# A nanobody on the DUF3052 domain: residue-by-residue notes

The site on this target is hard to match because it mixes surfaces that want different things. One part is a strand with a greasy residue, L117, among small polar or nonpolar neighbours (T116, T118, A119, T120). Beside it lie a helix start with P103, S104 and A107, and a loop with K94, T95 and F100. Charges are scattered around these patches: D102, D122, E108 and E111 are acidic, while K94 is basic. A binder has to bury oily side chains against the strand and helix and still satisfy the charged and polar groups at the edges.

The target is a DUF3052 domain-containing protein from *Rhodococcus*, and the binder is a nanobody. Every structure and every outcome here is computed; none has been measured in an assay.

Target sequence: MTDRQRPAPATGNRLGVHSDMLIAEFGYREDVDHELRGDIRELGGTTVTGDDLDGLADAALLWWRQPDGDLTDELLDAQTLLGPDGYVWLLTPKTGHDGFVDPSVIAEAAETAGMTLTATLDRPDWLGVRLSPPRHRA

Starting nanobody: QVQLVESGGGLVQAGGSLRLSCAASGSISSILFMGWYRQAPGKQRDFLAVIYSSGSTDYADSVKGRFTISRDNAKNTAYLQMNSLKVEDTAVYYCAALIAGASFGFYWGQGTQVTVSS

Predicted complex (target, then binder):
Amino acid sequence: MTDRQRPAPATGNRLGVHSDMLIAEFGYREDVDHELRGDIRELGGTTVTGDDLDGLADAALLWWRQPDGDLTDELLDAQTLLGPDGYVWLLTPKTGHDGFVDPSVIAEAAETAGMTLTATLDRPDWLGVRLSPPRHRA
Amino acid sequence: QVQLVESGGGLVQAGGSLRLSCAASGSISSILFMGWYRQAPGKQRDFLAVIYSSGSTDYADSVKGRFTISRDNAKNTAYLQMNSLKVEDTAVYYCAALIAGASFGFYWGQGTQVTVSS
Repeated sequence: MTDRQRPAPATGNRLGVHSDMLIAEFGYREDVDHELRGDIRELGGTTVTGDDLDGLADAALLWWRQPDGDLTDELLDAQTLLGPDGYVWLLTPKTGHDGFVDPSVIAEAAETAGMTLTATLDRPDWLGVRLSPPRHRA
Repeated sequence: QVQLVESGGGLVQAGGSLRLSCAASGSISSILFMGWYRQAPGKQRDFLAVIYSSGSTDYADSVKGRFTISRDNAKNTAYLQMNSLKVEDTAVYYCAALIAGASFGFYWGQGTQVTVSS
């Protein structure tokens, strides 16, 4: 039996995915980045539909498109599901795709939700940004 | 705090070229996006091009093949090479950047005028 493990620092650092990581997923549709979702599974991550989550997740994966509603509210909702060191990966369509999200919308929503942007992930059709909640915020 | 300053705009004949620069200064830990937008009189501001921190780029269909975005991370500077300019490219061109860390935010430059004469 051969357990082939991908180098964790390259892929894991971009998403932070590692073995037994529970990921709350929101906004899944057929247009998502299926290769990325496959990579999450290969790294040992488990995605669970956020509405079906019982308990807390290590991270949230939010596929969000203009006009999927209020991005600030979606970020706040995702935060409620996170464990102590959890973060959100926000995935938005790039220009030239339906639902393109102007990066100013991302920045405004994150600021309003009290989150900071700490990393990016560049996919063929999607931009990923990692958002971390405030530490010890009231 | 972060400031973006565009330069390189001006008057150019149709078919000509211009190179715009955008220098970011201030308390910058990292620049996650740098992009170019433009606004013609009476119109909405349009996205043109973006360069991500990975170095990959994306373009609006209206400028693909004619415009090239690049960046110099050491100088916190983005460039827009504009070739085969058309009269309809006349606009104020804005640089924008998404900055991470303590200065987190989406910042705009002051704009630089590009005028393409026939």

Residues are numbered sequentially along each chain as shown, not by an antibody scheme. In the starting model, the binder's L32 and L98 cover L117, F33 meets P103, and F106 lies against S104 and A107. CDR2 handles the polar edge: Y52 touches K94, D122 and L127, S54 and S56 hydrogen-bond to D122, and D58 sits by T95. The starting nanobody is the first template. Each mutant is compared with the template of the moment, which changes only when a mutant is carried forward.

## 1. S54K

The edit puts lysine at S54 in CDR2. The mutant is expected to be a weaker binder, so the template stays. In the template, S54 hydrogen-bonds to the target's D122. Lysine's positive charge might seem a good partner for that aspartate, but the model can't place the new side chain with any certainty. A likely reason is size: a long, flexible chain replaces a small one where the surfaces are already close.

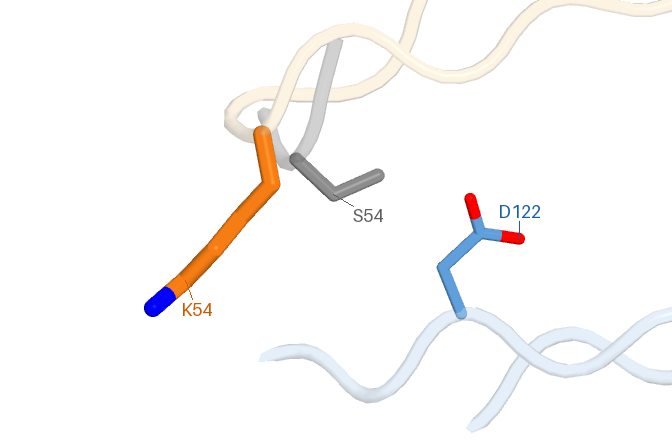
S54K beside the target's D122, with the old side chain in gray, the new one in orange and the target in blue. Throughout, dashed lines are the polar contacts of just the one model drawn; a bond that most other predictions lack is treated as absent in the text.

## 2. Y52I and S56R

Two CDR2 edits come together: Y52 becomes isoleucine and S56 becomes arginine. This mutant is expected to be a much weaker binder, and the template is kept. Y52 lies across K94, D122 and L127, while S56 hydrogen-bonds to D122. Neither replacement settles into a reliable position. The pair removes an aromatic ring and adds a bulky charge, and this mutant alone can't say which matters more.

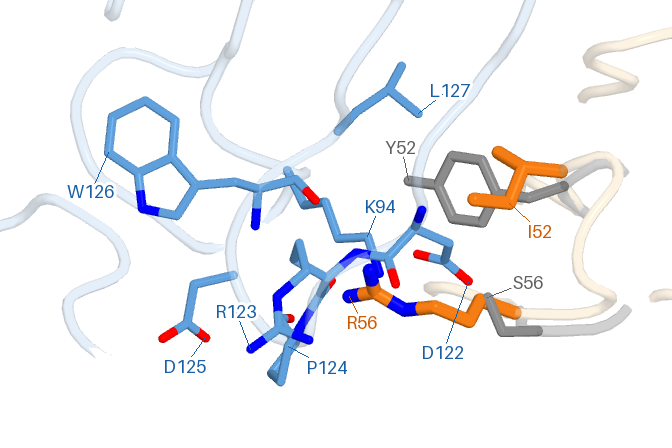
Y52I and S56R near the target's K94, D122 and L127, laid onto the earlier pose.

## 3. F33G and F106V

Here two aromatic residues shrink: F33 in CDR1 to glycine and F106 in CDR3 to valine. The mutant is expected to be a weaker binder, and the template doesn't change. F33 rests on P103, and F106 covers S104 and A107 on the neighbouring helix. Neither new residue has a dependable modelled placement. The probable cause is lost nonpolar surface, since glycine has no side chain and valine is much smaller than phenylalanine. How the loss divides between them is unknown.

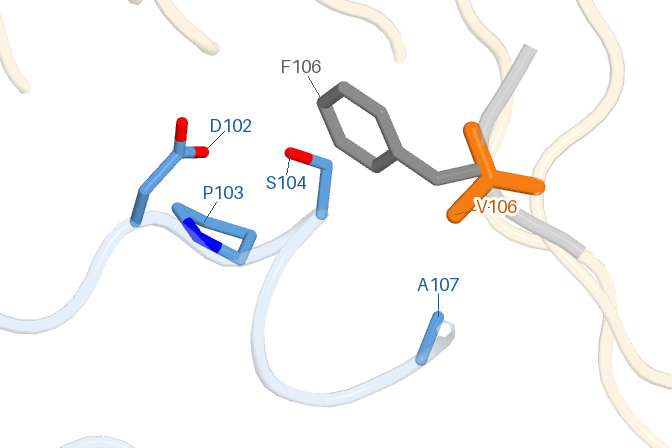
F106V near the target's D102, P103, S104 and A107.

## 4. F104K

This edit swaps the CDR3 phenylalanine at 104 for lysine. The mutant is expected to be a stronger binder and becomes the new template. F104 had leaned on E111, an acidic residue and a poor match for an oily ring. Lysine's opposite charge should suit that neighbourhood better. This is only an inference, because the model shows K104 making no lasting contact with the target.

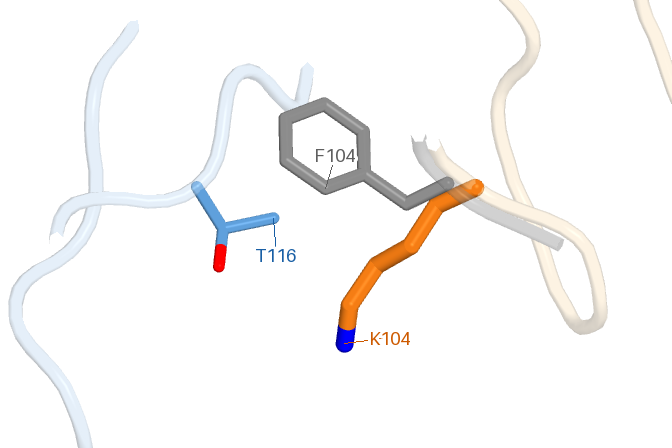
F104K near the target's T116, with the old binder laid onto the new pose.

## 5. S56R

With K104 in place, S56 is changed to arginine on its own. The mutant is expected to be a much weaker binder, and the template stands. S56 had hydrogen-bonded to D122; the model finds no trustworthy position for arginine. Opposite charges don't rescue the edit, so bulk is the more likely problem. It also shows that arginine here is enough for a large predicted loss without any change at Y52.

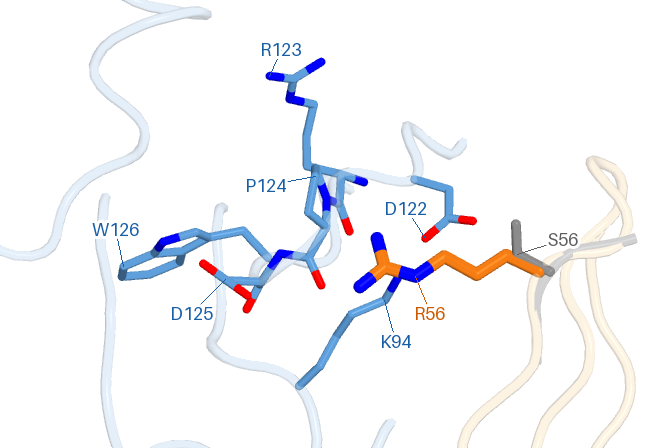
S56R near the target's K94, D122 and R123, laid onto the earlier pose.

## 6. S53P and S56K

Two neighbouring CDR2 serines change, S53 to proline and S56 to lysine. The mutant is expected to be a much weaker binder, leaving the template as it was. S53 had no lasting contact with the target, whereas S56 had its hydrogen bond to D122. Neither new side chain is placed reliably. Lysine, like arginine, is much larger than serine, which may be the trouble at 56, but the proline could contribute too.

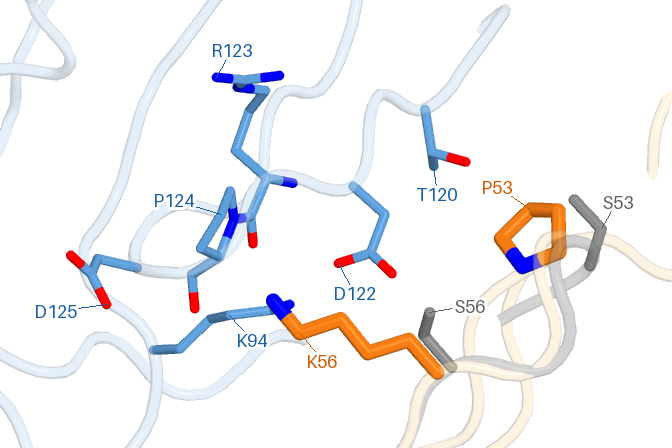
S53P and S56K near the target's K94, T120 and D122, laid onto the earlier pose.

## 7. L32I

In CDR1, L32 becomes isoleucine. Even this mild edit is expected to make a weaker binder, so the template holds. L32 lies on A119 and T120 of the target strand; I32 touches D122 instead, and the whole pose shifts. The two residues are equally oily, so the difference probably lies in shape: isoleucine branches closer to the backbone and may not fill the same space.

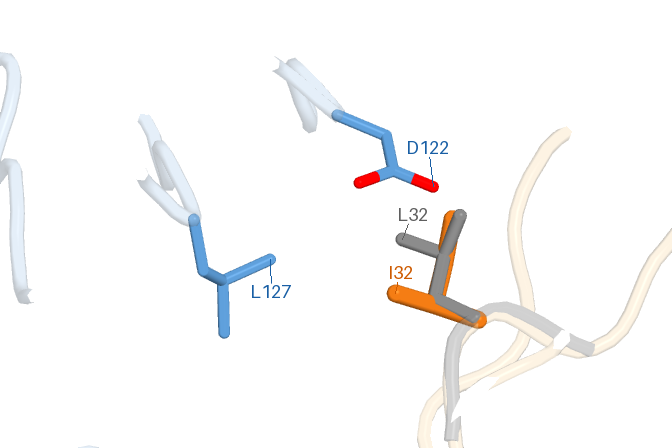
L32I near the target's D122 and L127, with the old binder laid onto the new pose.

## 8. D58L

D58, near the end of CDR2, becomes leucine. The mutant is expected to be a much weaker binder, and the template is retained. D58 does several jobs: it touches K94 and T95, and it hydrogen-bonds to T95 through both that residue's side chain and its backbone. Leucine can't form those hydrogen bonds and has no charge to offer K94. Its modelled position is also unreliable.

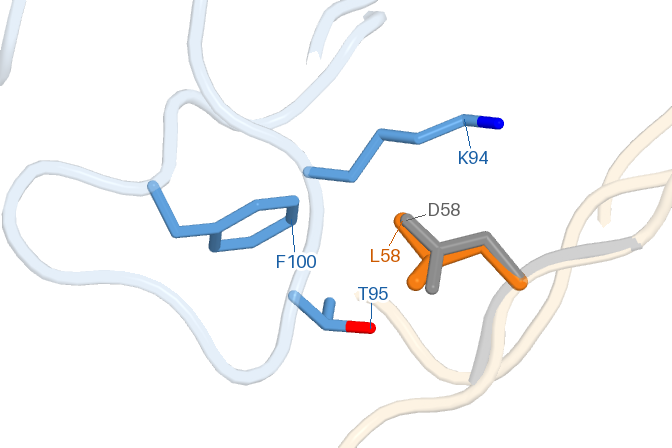
D58L near the target's K94, T95 and F100, laid onto the earlier pose.

## 9. L98R

The edit turns L98 in CDR3 into arginine. It is expected to produce a much weaker binder, and the template remains. L98 covers L117, a straightforward pairing of two greasy side chains. Arginine brings a charge to that oily contact, which is probably costly, and the model gives it no secure place.

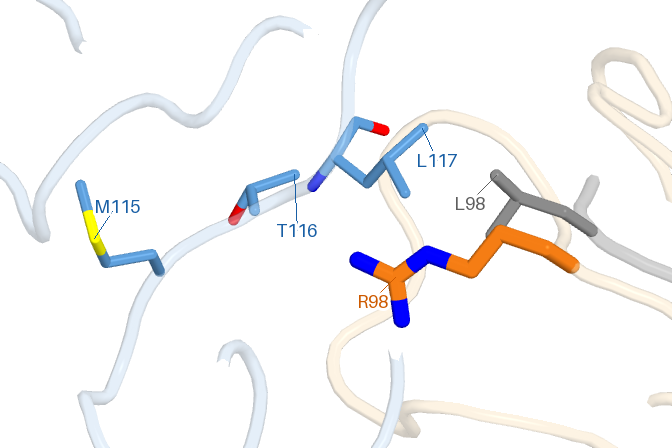
L98R near the target's M115, T116 and L117.

## 10. L32Q

L32 is edited again, this time to glutamine. The mutant is expected to be a weaker binder, and the template carries on. Leucine's contacts with A119 and T120 give way to one with L117. Glutamine is similar in length but polar, so it is likely a poor partner for a greasy leucine.

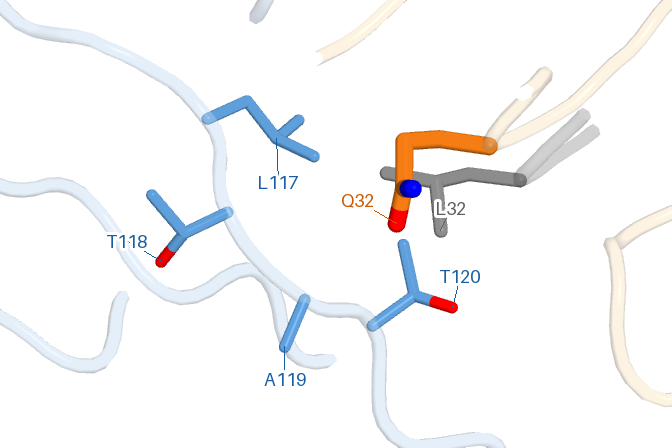
L32Q near the target's L117, T118, A119 and T120.

## 11. Y52L and D58Y

Both edits are in CDR2: Y52 becomes leucine and D58 becomes tyrosine. This mutant is expected to bind about as well as the template, which is kept. L52 still touches D122 and L127 but leaves K94. Y58 stays against K94 and T95 but gives up the aspartate's hydrogen bonds, and S54 loses its own to D122. The broad tyrosine may make up in surface for some of what is lost, or L52 may be helping; the pair doesn't separate these.

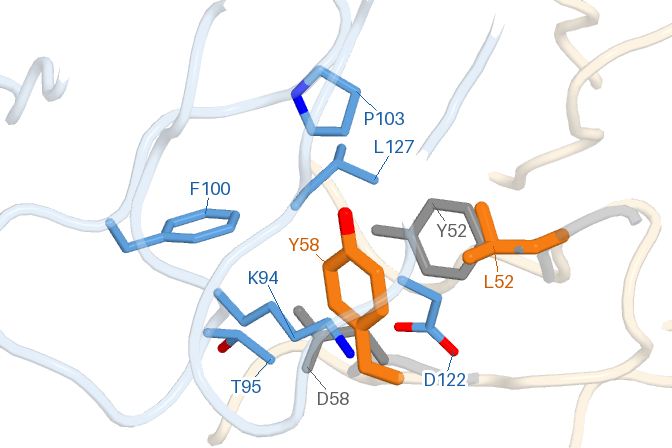
Y52L and D58Y near the target's K94, T95, D122 and L127.

## 12. Y52L and A102P

Y52 again becomes leucine, now with A102 in CDR3 changed to proline. The mutant is expected to be a stronger binder and becomes the template. L52 keeps D122 and L127 without K94, and V50 gains a contact with P103. Against that, L32 loses T120 and S54 loses its hydrogen bond to D122. P102 touches nothing steadily, as A102 did before it. Proline may help by stiffening the loop, but the contacts don't settle how the gain is shared.

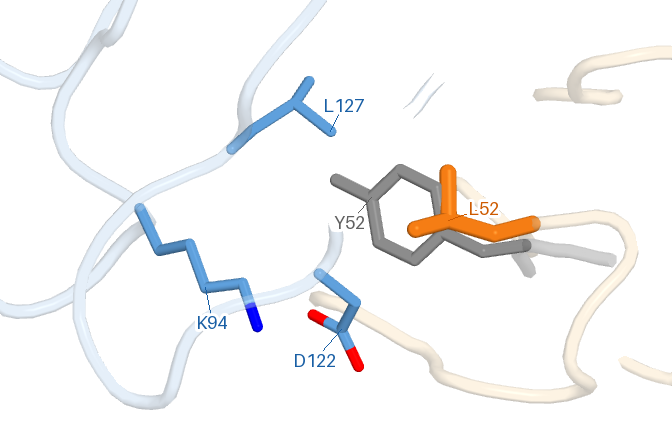
Y52L near the target's K94, D122 and L127.

## 13. D58N

D58 becomes asparagine, a residue of nearly the same size. The mutant is expected to be a much weaker binder, and the template is unchanged. Aspartate's contacts with K94 and its hydrogen bonds to T95 are no longer modelled with confidence. Since size hardly changes, the missing negative charge beside the basic K94 is the likeliest cause.

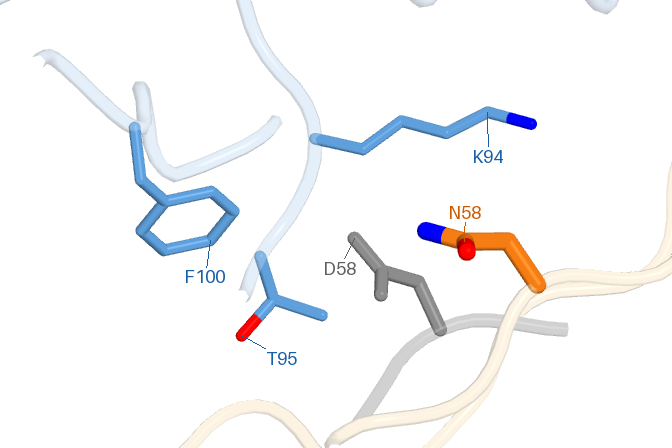
D58N near the target's K94, T95 and F100.

## 14. S56H

S56 becomes histidine. The mutant is expected to be a much weaker binder, so the template stays in place. H56 still touches and hydrogen-bonds to D122, just as serine does, but V50 loses its contact with P103. That single loss hardly accounts for so large a drop. Histidine's extra bulk is a plausible cause, in line with the arginine and lysine mutants at this position.

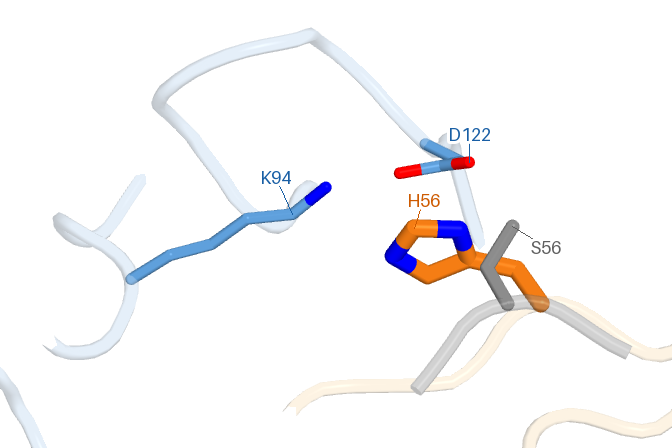
S56H near the target's K94 and D122.

## 15. L32R

L32 becomes arginine. The mutant is expected to be a much weaker binder, and the template is kept. On paper the contacts improve: leucine touches T118, while arginine touches L117 and T118 and hydrogen-bonds to the backbone of both. The likely catch is that a charged side chain has to give up water to sit by a greasy leucine. More contacts don't guarantee a better prediction.

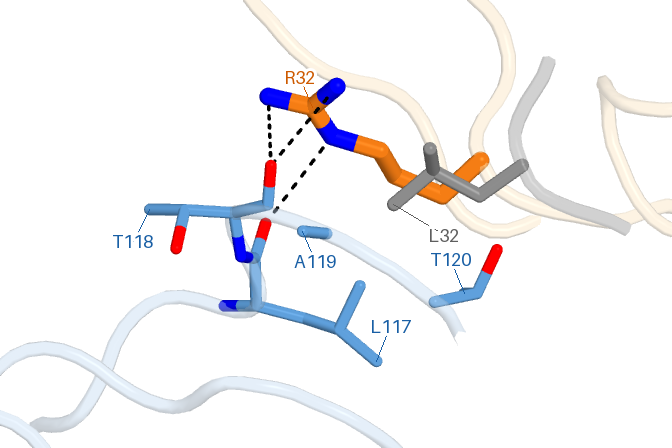
L32R near the target's L117, T118, A119 and T120.

## 16. S53D

In CDR2, S53 becomes aspartate. The mutant is expected to be a stronger binder and is carried forward as the template. S53 had no lasting contact with the target; D53 hydrogen-bonds to T120. The edit seems to turn an idle position into a polar partner for a polar residue.

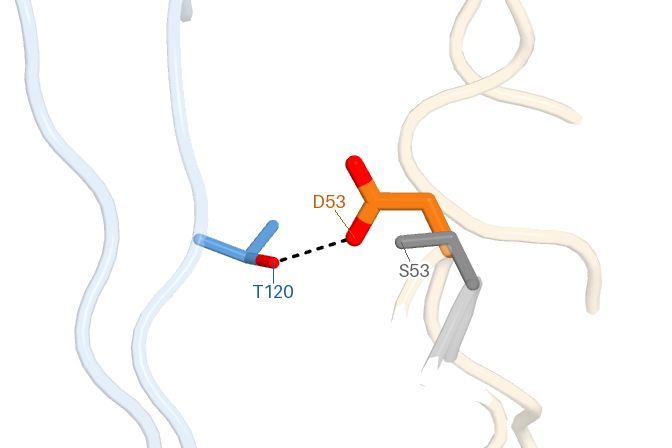
S53D near the target's T120.

## 17. V50T

V50, at the start of CDR2, becomes threonine. The mutant is expected to be a weaker binder, and the template stays. V50 lies on P103, and T50 has no steady contact at all. The two are close in size, so threonine's polarity is the probable fault beside a nonpolar proline.

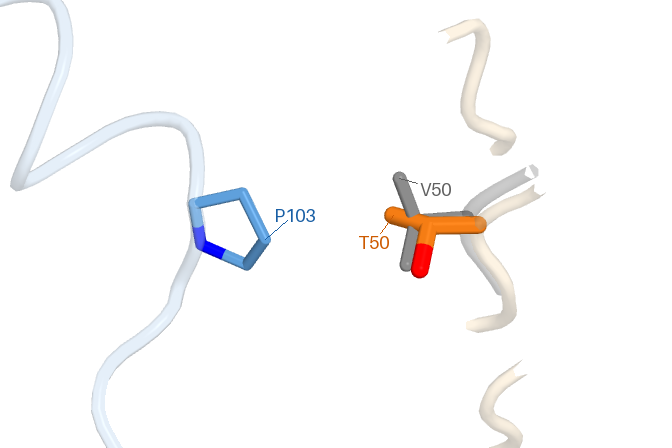
V50T near the target's P103.

## 18. D53N

The new D53 becomes asparagine. The mutant is expected to be a weaker binder, and the template is left alone. N53 keeps the hydrogen bond to T120, so the listed contacts don't explain the drop. What chiefly changes is the negative charge, which seems to be worth something here, though the model doesn't show what it answers to.

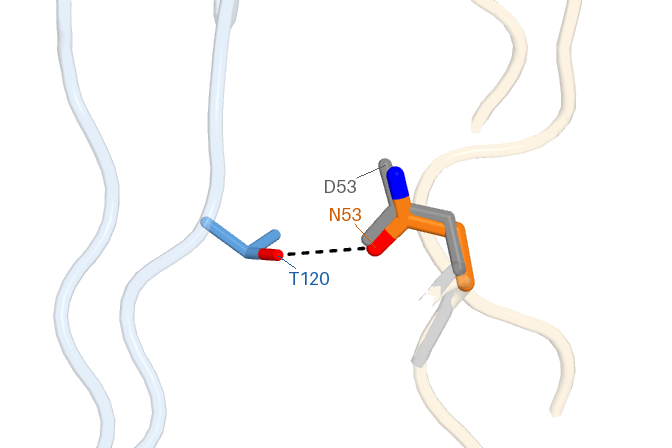
D53N near the target's T120.

## The final design

The best design is the S53D mutant, which carries Y52L, S53D, A102P and F104K. It is expected to be a much stronger binder than the starting nanobody, and its modelled interface is confident.

Final nanobody: QVQLVESGGGLVQAGGSLRLSCAASGSISSILFMGWYRQAPGKQRDFLAVILDSGSTDYADSVKGRFTISRDNAKNTAYLQMNSLKVEDTAVYYCAALIAGPSKGFYWGQGTQVTVSS

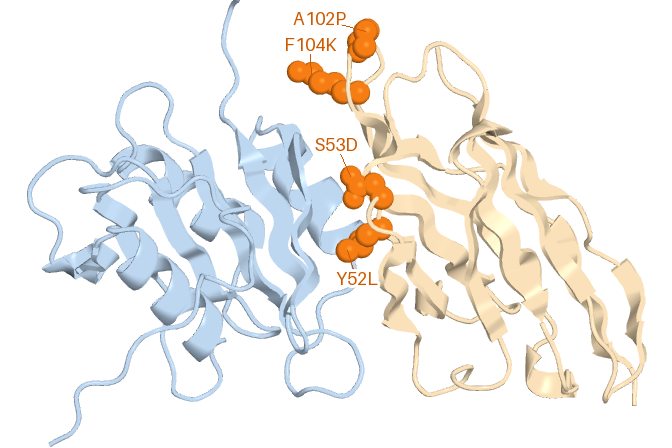
The whole final complex, with the target in pale blue, the binder in pale orange and the changed side chains as orange spheres.

## What this target wants from a binder

The predictions favor a greasy core with polar residues placed precisely around it. At 32, facing L117 and T118, they favor leucine: isoleucine, glutamine and arginine are all predicted to be worse. Leucine also suits 98, against L117, where arginine fares badly. Valine at 50 suits P103 better than threonine does. Large aromatics at 33 and 106 cover P103 and the helix at S104, A107 and E108, though they were cut back only together, so their separate worth is unknown.

At the polar edge, 58 favors aspartate, which reaches K94 and T95. Leucine and asparagine are predicted to be much worse, while tyrosine held level only alongside Y52L. Position 56 wants something small: serine hydrogen-bonds to D122, and every larger, basic or potentially basic replacement tried there is expected to cost a lot. Lysine also fares poorly at 54. Aspartate is favored at 53, by T120, over both serine and asparagine.

At 104, lysine is favored over phenylalanine, and in the final model it hydrogen-bonds to T116. Leucine at 52 and proline at 102 are favored as a pair, with their shares unresolved. The framework residues Y37, F47 and W108 also touch the target around T95 and D102 to S104; they were never varied, so keeping them is the cautious choice.

The main things to avoid are charge against L117, bulk near D122, and judging an edit by its contacts alone.